# Fitting a nanobody to a helical face of an antitoxin

A helical surface that mixes hydrophobic side chains with charged ones sets a binder two tasks at once. It has to cover the nonpolar patches closely, and it has to offer partners to the polar groups that lose water in the process. Here that surface belonged to a Streptomycetaceae protein, the bifunctional DNA-binding transcriptional regulator/antitoxin component of the YhaV-PrlF toxin-antitoxin module, and the binder was a 119-residue nanobody.

Target sequence: MDGLPASVDHDILAHRSIAAIATIRETLGCTVHQAVDAYARRYEELRRDRPGDFRQELRGDRPKDFRPSPEE

Starting nanobody: EVQLVESGGGVVQPGGSLRLSCAASGFTIDNYFMYWYRQAAGIERELIASILSDDLIDYVDSVKGRFTISRDNSENTMYLQMNSLRAEDTGLYYCAALDVRNPRIPDYWGQGTLVTVSS

In silico complex, binder last:
Amino acid sequence: MDGLPASVDHDILAHRSIAAIATIRETLGCTVHQAVDAYARRYEELRRDRPGDFRQELRGDRPKDFRPSPEE
Amino acid sequence: EVQLVESGGGVVQPGGSLRLSCAASGFTIDNYFMYWYRQAAGIERELIASILSDDLIDYVDSVKGRFTISRDNSENTMYLQMNSLRAEDTGLYYCAALDVRNPRIPDYWGQGTLVTVSS
Repeated sequence: MDGLPASVDHDILAHRSIAAIATIRETLGCTVHQAVDAYARRYEELRRDRPGDFRQELRGDRPKDFRPSPEE
Repeated sequence: EVQLVESGGGVVQPGGSLRLSCAASGFTIDNYFMYWYRQAAGIERELIASILSDDLIDYVDSVKGRFTISRDNSENTMYLQMNSLRAEDTGLYYCAALDVRNPRIPDYWGQGTLVTVSS
């Protein structure tokens, strides 16, 4: 996106959504709602184009090296 | 049971004040972008105030200086303080919330509370 710092994508990928929105608002001089809309559009682009770059914060499946709690 | 429930609407004279509440249940409002729309008869919904954090608040020009949006995470409730009310403020007021951590989730909406400014 022309005029947005690289930190916006980094923040989105790291699940720092509020920081990304704040940067967009400051950079574009827009309303918060407009910044949220821009954030949501970029989020969708990153999910489509770079899905493997999102930081894993919550997992619905277990990695192969993970052992369930009941087996201590 | 995810719900947003507005309250505090009513009939007031011009120049009066009302405080609207938007109580959330089924989720905590901490990381949500929250906002108020209003809809007058025959007009599309108008976004009037929004809050993401104490430093990320906006108002439409027609309400600046008269309306104040806030939220209280301990009560899980967003508020809209409306002062110096005018006839053009009459309408149905809706609150909404968006989870900014996953913007693919559709926004939650309340059913609205009616504000009538009668002169």

On the target, I18, I21, A22, V32, V36 and A40 supplied aliphatic surface, interspersed with S17, T31, H33, Y39, Y43 and the charged R25, E44 and R47. Numbering runs sequentially along each chain and follows no antibody scheme.

Nothing was measured: all structures and all effects on binding were computed predictions. A script chose the edits, and each mutant was built on and compared with the incumbent, the best design up to that point.

## 1. S53T

The binder's S53, in CDR2, had no steady contact with the target. Carrying S53T, the binder was predicted to bind better than the starting design, and it became the incumbent.

T53 packed against target I18, while the pose shifted and binder L56 lost its contact with target A22. Threonine keeps the hydroxyl and adds a methyl group, which probably let this position reach the hydrophobic isoleucine.

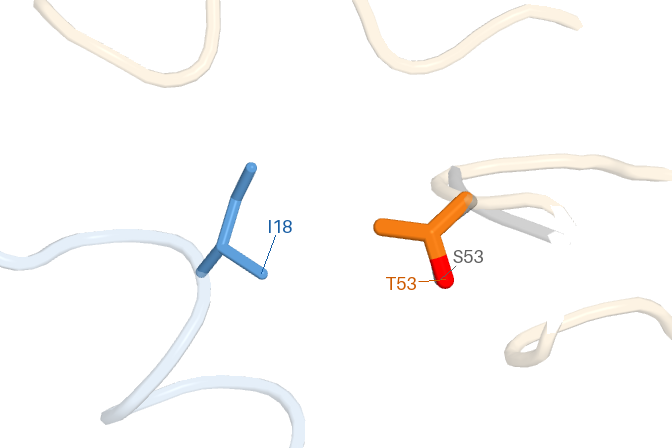
S53T beside target I18, with the old binder laid onto the new pose, the old side chain in gray, the new one in orange and target residues in blue. The close-ups each come from a single predicted structure, whose polar contacts are dashed; a bond that most other predictions lack is treated as absent in the text.

## 2. L98F

In CDR3, binder L98 rested against target V36. The L98F variant was modelled as a stronger binder than the incumbent, and the edit was kept.

F98 still lay on V36, but the pose moved and binder R104 gained packing against target E44. The broader aromatic side chain may have filled the space over the valine better, though the adjusted pose could also have contributed.

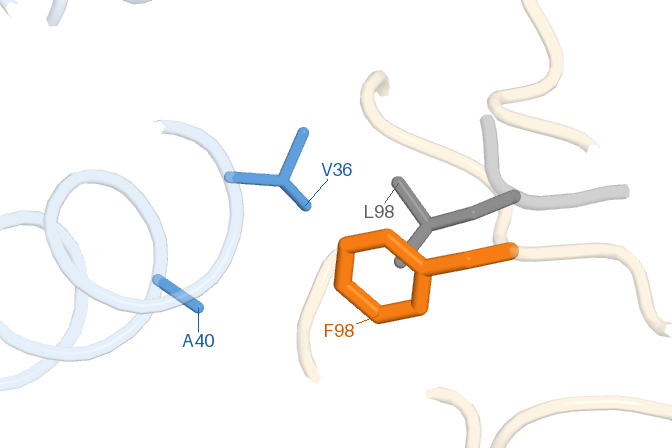
L98F with target V36 and A40.

## 3. D55G

Binder D55, in CDR2, only grazed target R25. In silico, D55G lowered affinity sharply, and the incumbent stayed.

The mutant could not be placed on the target with confidence. Losing so marginal a contact hardly explains that, so the likelier cause was glycine's backbone freedom loosening a loop that carried several interface residues.

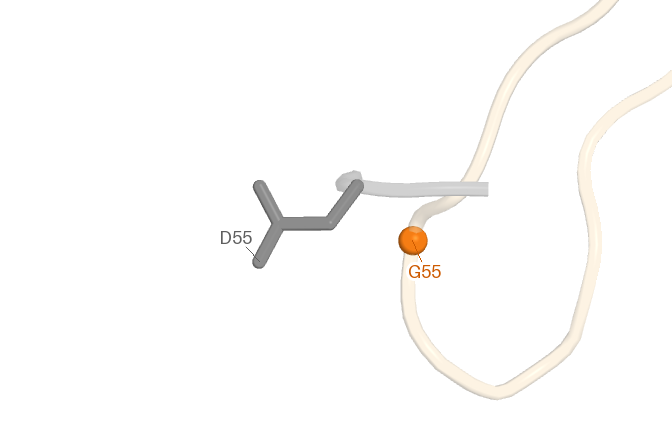
D55G, with the mutant laid onto the earlier pose and no target residue near enough to draw.

## 4. R101Q

Binder R101, in CDR3, brushed target S17. With R101Q, the binder was predicted to bind much like the incumbent, and the edit was not retained.

Q101 made only glancing contact with target H15 and S17. The arginine's positive charge apparently contributed little at this edge of the site.

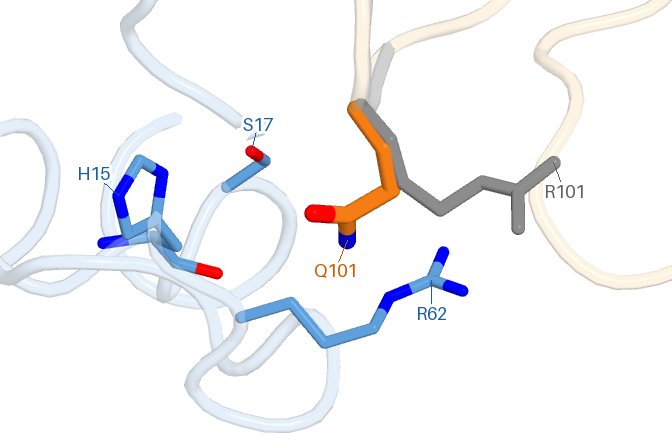
R101Q with target H15, S17 and R62.

## 5. I57F

Binder I57, in CDR2, lay just within reach of target R25 and V32. The I57F variant was about level with the incumbent in computed binding and was set aside.

F57 formed a hydrogen bond to R25 through its backbone. Such a bond needs no aromatic ring, and the larger side chain seems to have found no useful surface to cover.

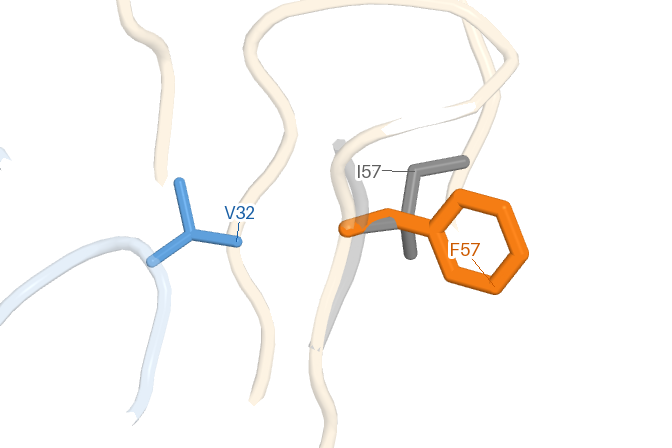
I57F with target V32.

## 6. F33Y and I105G

Binder F33, in CDR1, packed against target V32, H33 and V36, whereas I105, in CDR3, had no lasting contact. Together, F33Y and I105G raised the predicted affinity, and both were carried forward.

Binder Y33 kept the ring's packing and added a hydrogen bond to target H33, while G105 stayed out of contact. A hydroxyl that satisfies a histidine beside a hydrophobic patch is an appealing explanation, but an effect of glycine on the shape of CDR3 could not be separated from it.

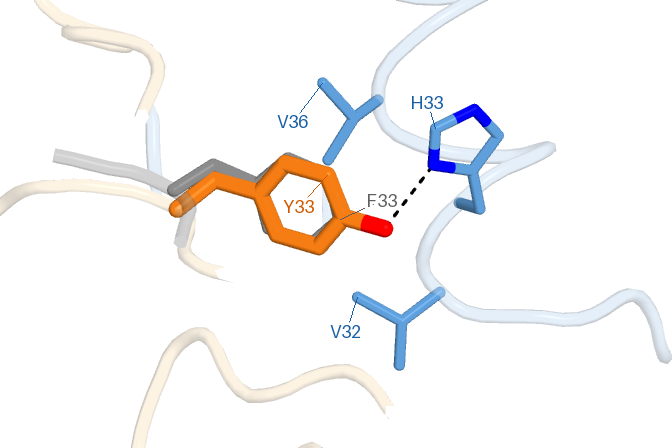
F33Y with target V32, H33 and V36.

## 7. R104D

Binder R104, in CDR3, lay against target Y43 and R47 and formed a salt bridge with E44, despite the like charge of R47 nearby. Carrying R104D, the binder was predicted to bind far worse than the incumbent, so arginine remained.

D104 held no steady contact. An acid might have seemed a good partner for R47, but aspartate was probably too short to reproduce the packing, and it would be repelled by E44.

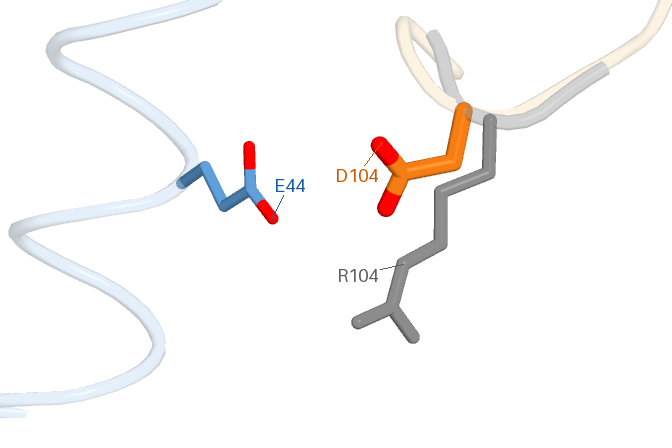
R104D with target E44, the old binder laid onto the new pose.

## 8. D58G

Binder D58, in CDR2, formed a salt bridge with target R25, packed against T31 and V32, and hydrogen-bonded to the V32 backbone. The D58G variant was modelled as a much weaker binder than the incumbent and was dropped.

The pose shifted, and G58 kept only a faint contact with V32. The carboxylate had likely served as an anchor by pairing with a charge and a backbone amide at once, which glycine has no side chain to do.

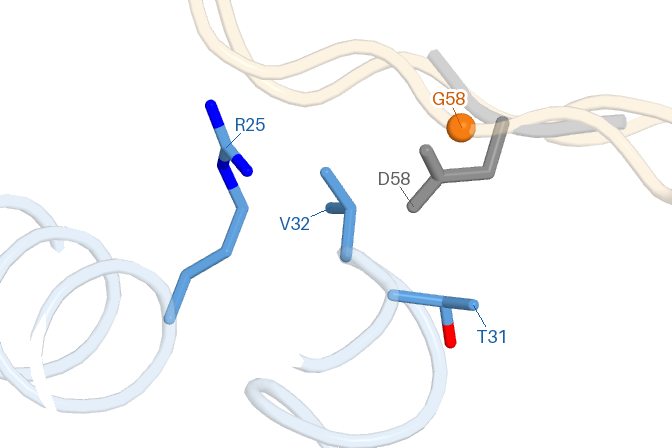
D58G with target R25, T31 and V32.

## 9. L52I, D58Q, N102Q and P103W

In the binder's CDR2, L52 covered target I18 and I21, and D58 engaged R25, T31 and V32. In CDR3, N102 had no steady partner, while P103 sat against target Y39, A40 and Y43. In silico, the four edits greatly reduced affinity, and none was kept.

No reliable pose emerged. Glutamine removed the charge that paired with R25, tryptophan may have been too bulky for the proline's place, and isoleucine moved a branch closer to the backbone. The loss could not be assigned to any one edit.

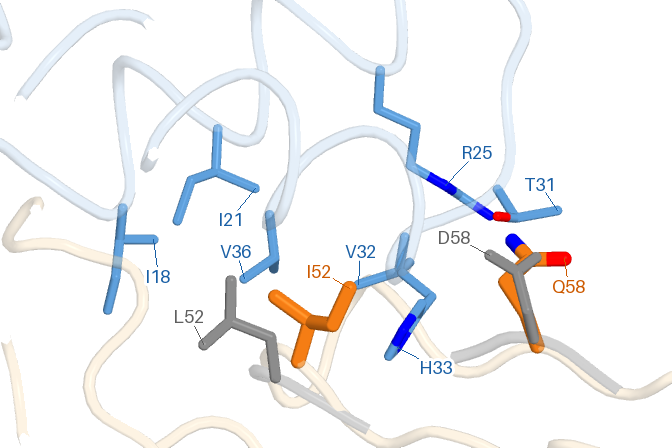
D58Q and L52I, with the mutant laid onto the earlier pose beside target I18, I21, R25, T31, V32, H33 and V36.

## 10. N31D

Binder N31, in CDR1, lightly touched target I18. Carrying N31D, the binder was expected to bind about as well as the incumbent, which stayed in place.

D31 packed against I18. The two side chains are nearly the same size, and an isoleucine offers a carboxylate no polar partner, which may be why the closer contact brought no clear gain.

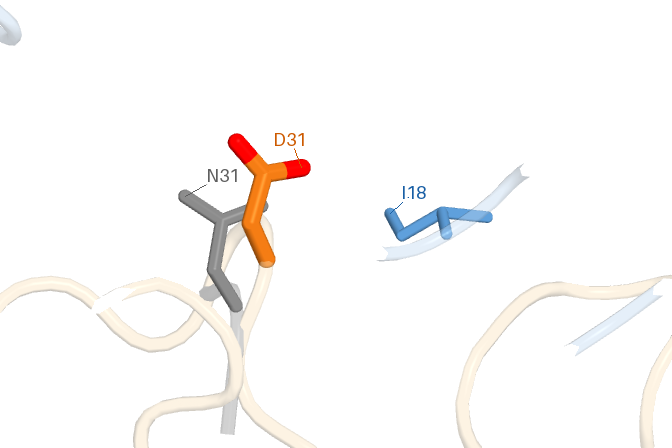
N31D with target I18.

## 11. D55S

Binder D55 still had only its marginal contact with target R25. The D55S variant was essentially no different from the incumbent in predicted binding and was not adopted.

S55 grazed R25 just as aspartate had. The negative charge therefore looked dispensable, supporting the inference that D55G had suffered from glycine's effect on the loop.

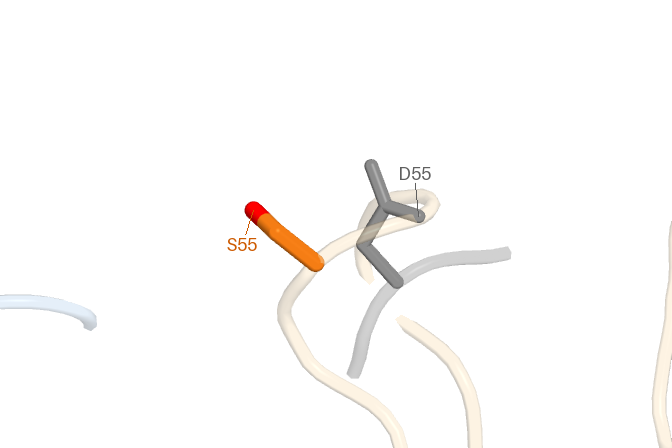
D55S, with no target residue close enough to show.

## 12. Y35T

Binder Y35, in CDR1, packed against target H33. In silico, Y35T left affinity about where it was, and the incumbent was unchanged.

T35 had no steady contact, so the lost packing was apparently worth little. Binder Y33 and the framework residue L47 may have covered the histidine well enough without it.

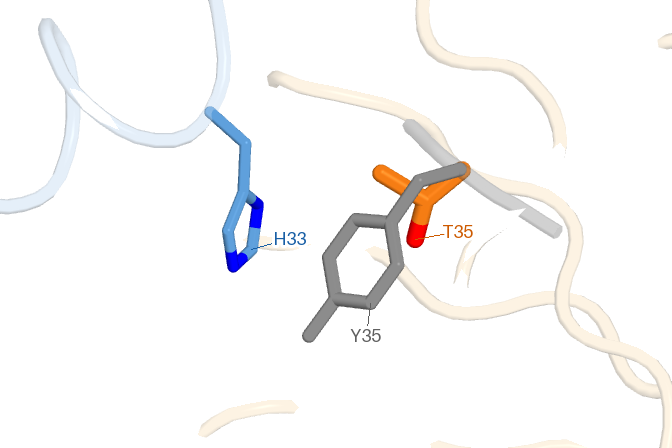
Y35T with target H33.

## 13. R101S and D107L

Both edits fell in the binder's CDR3, where R101 skimmed target S17 and D107 had no regular contact. With R101S and D107L, the binder was predicted to bind much worse than the incumbent, and the pair was discarded.

S101 still skimmed S17, and L107 found no partner. Elsewhere, the hydrogen bond from binder Y33 to target H33 switched to that residue's backbone, which binder D58 now bonded as well. These small changes did not readily explain so large a loss. Removing D107 may have disturbed the base of CDR3, but that edit was not tested alone.

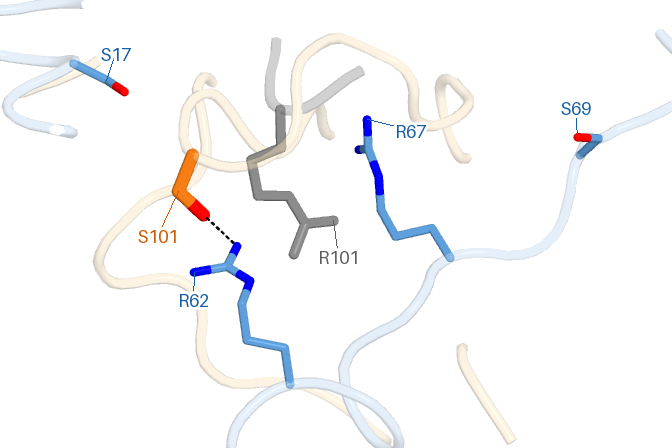
R101S with target S17, R62, R67 and S69.

## 14. S50L and R101M

Binder S50, in CDR2, made slight contact with target V32 and H33, as R101 did with S17. The variant with S50L and R101M was computed to be a far weaker binder than the incumbent and was not kept.

Its placement on the target was uncertain. Since position 101 had tolerated glutamine, suspicion fell on a leucine crowding the space near V32 and H33, although methionine could not be cleared.

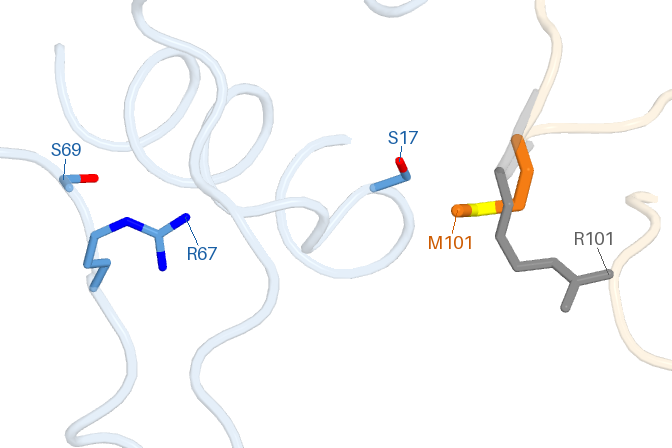
R101M with target S17, R67 and S69.

## 15. L52A and L56E

These CDR2 leucines lay along one target helix, binder L52 against I18 and I21, and L56 against R25 and, once again, A22. Together, L52A and L56E cut the predicted affinity steeply, so both leucines stayed.

The mutant gave no dependable pose. Alanine probably left the isoleucines poorly covered, and glutamate put a charge where nonpolar packing had been, evidently without rescue from nearby R25. Either edit or both could have been responsible.

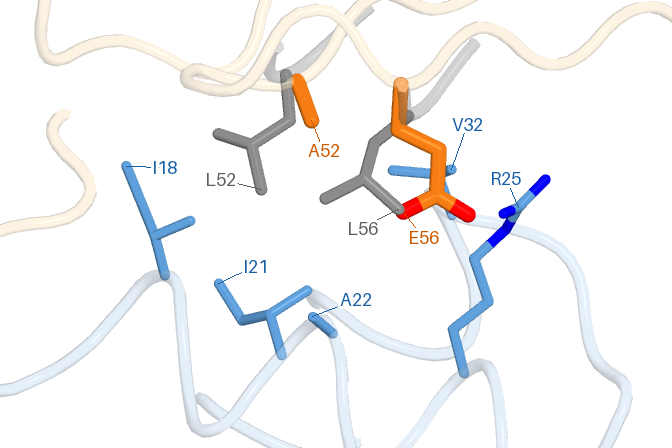
L56E and L52A, with the mutant laid onto the earlier pose beside target I18, I21, A22, R25 and V32.

## 16. I29D, N31D, Y35T and R101S

In the binder's CDR1, I29 had no steady contact, N31 grazed target I18, and Y35 lay against target H33. In CDR3, R101 brushed target S17. Carrying all four edits, the binder was predicted to bind better than the incumbent and replaced it.

D29 remained out of contact, while D31, T35 and S101 only just reached I18, H33 and S17, respectively. The contacts did not explain the gain. N31D and Y35T had each been about neutral alone, which left I29D, R101S or a combined effect as candidates. Serine was evidently acceptable at 101 in this setting, making D107L the likelier source of the loss in mutant 13.

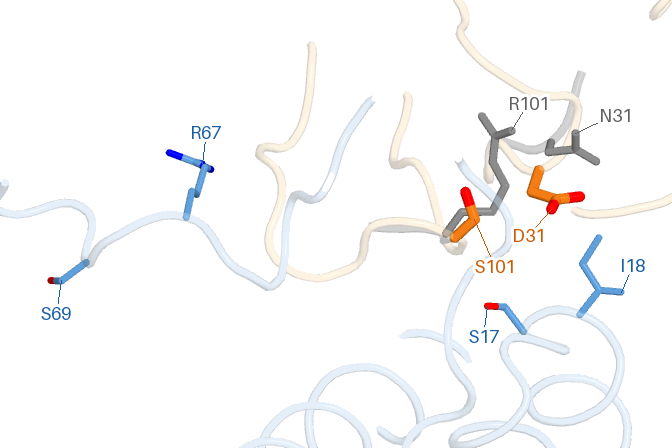
R101S and N31D with target S17, I18, R67 and S69.

## 17. Y33W, D55W, I57V and R104H

Binder Y33 covered target V32, H33 and V36 and hydrogen-bonded to the histidine. Binder D55 grazed R25, I57 grazed R25 and V32, and R104 paired with E44 while lying against Y43 and R47. In silico, these four edits lowered affinity by a wide margin, and the incumbent stood.

W33 kept the packing but lost the hydrogen bond. W55 reached target A22, and the V57 backbone bonded to R25. H104 packed against Y43 and E44, with a hydrogen bond to E44 in place of the salt bridge. The new contacts plausibly failed to repay the polar interactions given up at 33 and 104, though no edit was isolated.

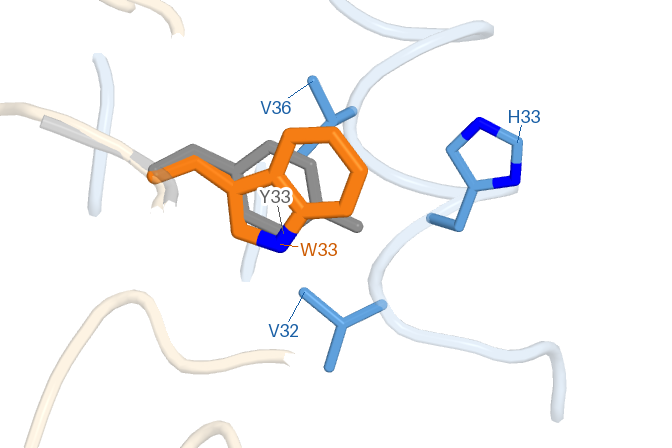
Y33W with target V32, H33 and V36.

## The best design and what the target asks for

Mutant 16 was the best design overall and was predicted to bind far better than the start, with a confidently modelled interface. It carried I29D, N31D, F33Y, Y35T, S53T, L98F, R101S and I105G.

Final nanobody: EVQLVESGGGVVQPGGSLRLSCAASGFTDDDYYMTWYRQAAGIERELIASILTDDLIDYVDSVKGRFTISRDNSENTMYLQMNSLRAEDTGLYYCAAFDVSNPRGPDYWGQGTLVTVSS

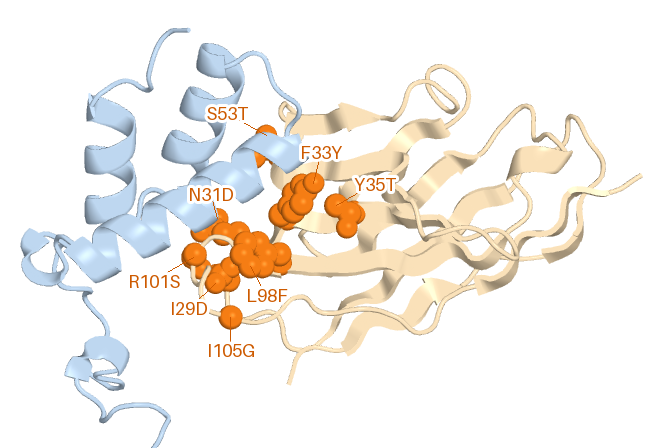
The final complex, with the target in pale blue, the binder in pale orange and the side chains that differ from the start as orange spheres.

The predictions favored close nonpolar cover of the target's helices. Along I18, I21 and A22, that meant leucines at binder positions 52 and 56 and a threonine at 53. Over V32, H33 and V36, it meant aromatic rings: phenylalanine at 98, and a tyrosine at 33 that could also bond to the histidine. Of these, only T53 and F98 were supported by single edits. The modelled interface also retained binder L47 against target H33, P103 against Y39, A40 and Y43, and V100, which packed against S17 and I21 and bonded through its backbone to S17 and Y39.

Around that packing, the predictions favored matched charges, with an aspartate at binder 58 for target R25 and the V32 backbone, and a long, positive arginine at 104 for E44. Binder positions 31, 35, 55, 57 and 101 each tolerated a substitution with little predicted effect. The predictions argued most directly against glycine at 55 or 58 and aspartate at 104. Less certainly, because the edits came in groups, they argued against added bulk at 50 or 103, a smaller side chain at 52, an acid at 56 and a hydrophobic replacement for D107.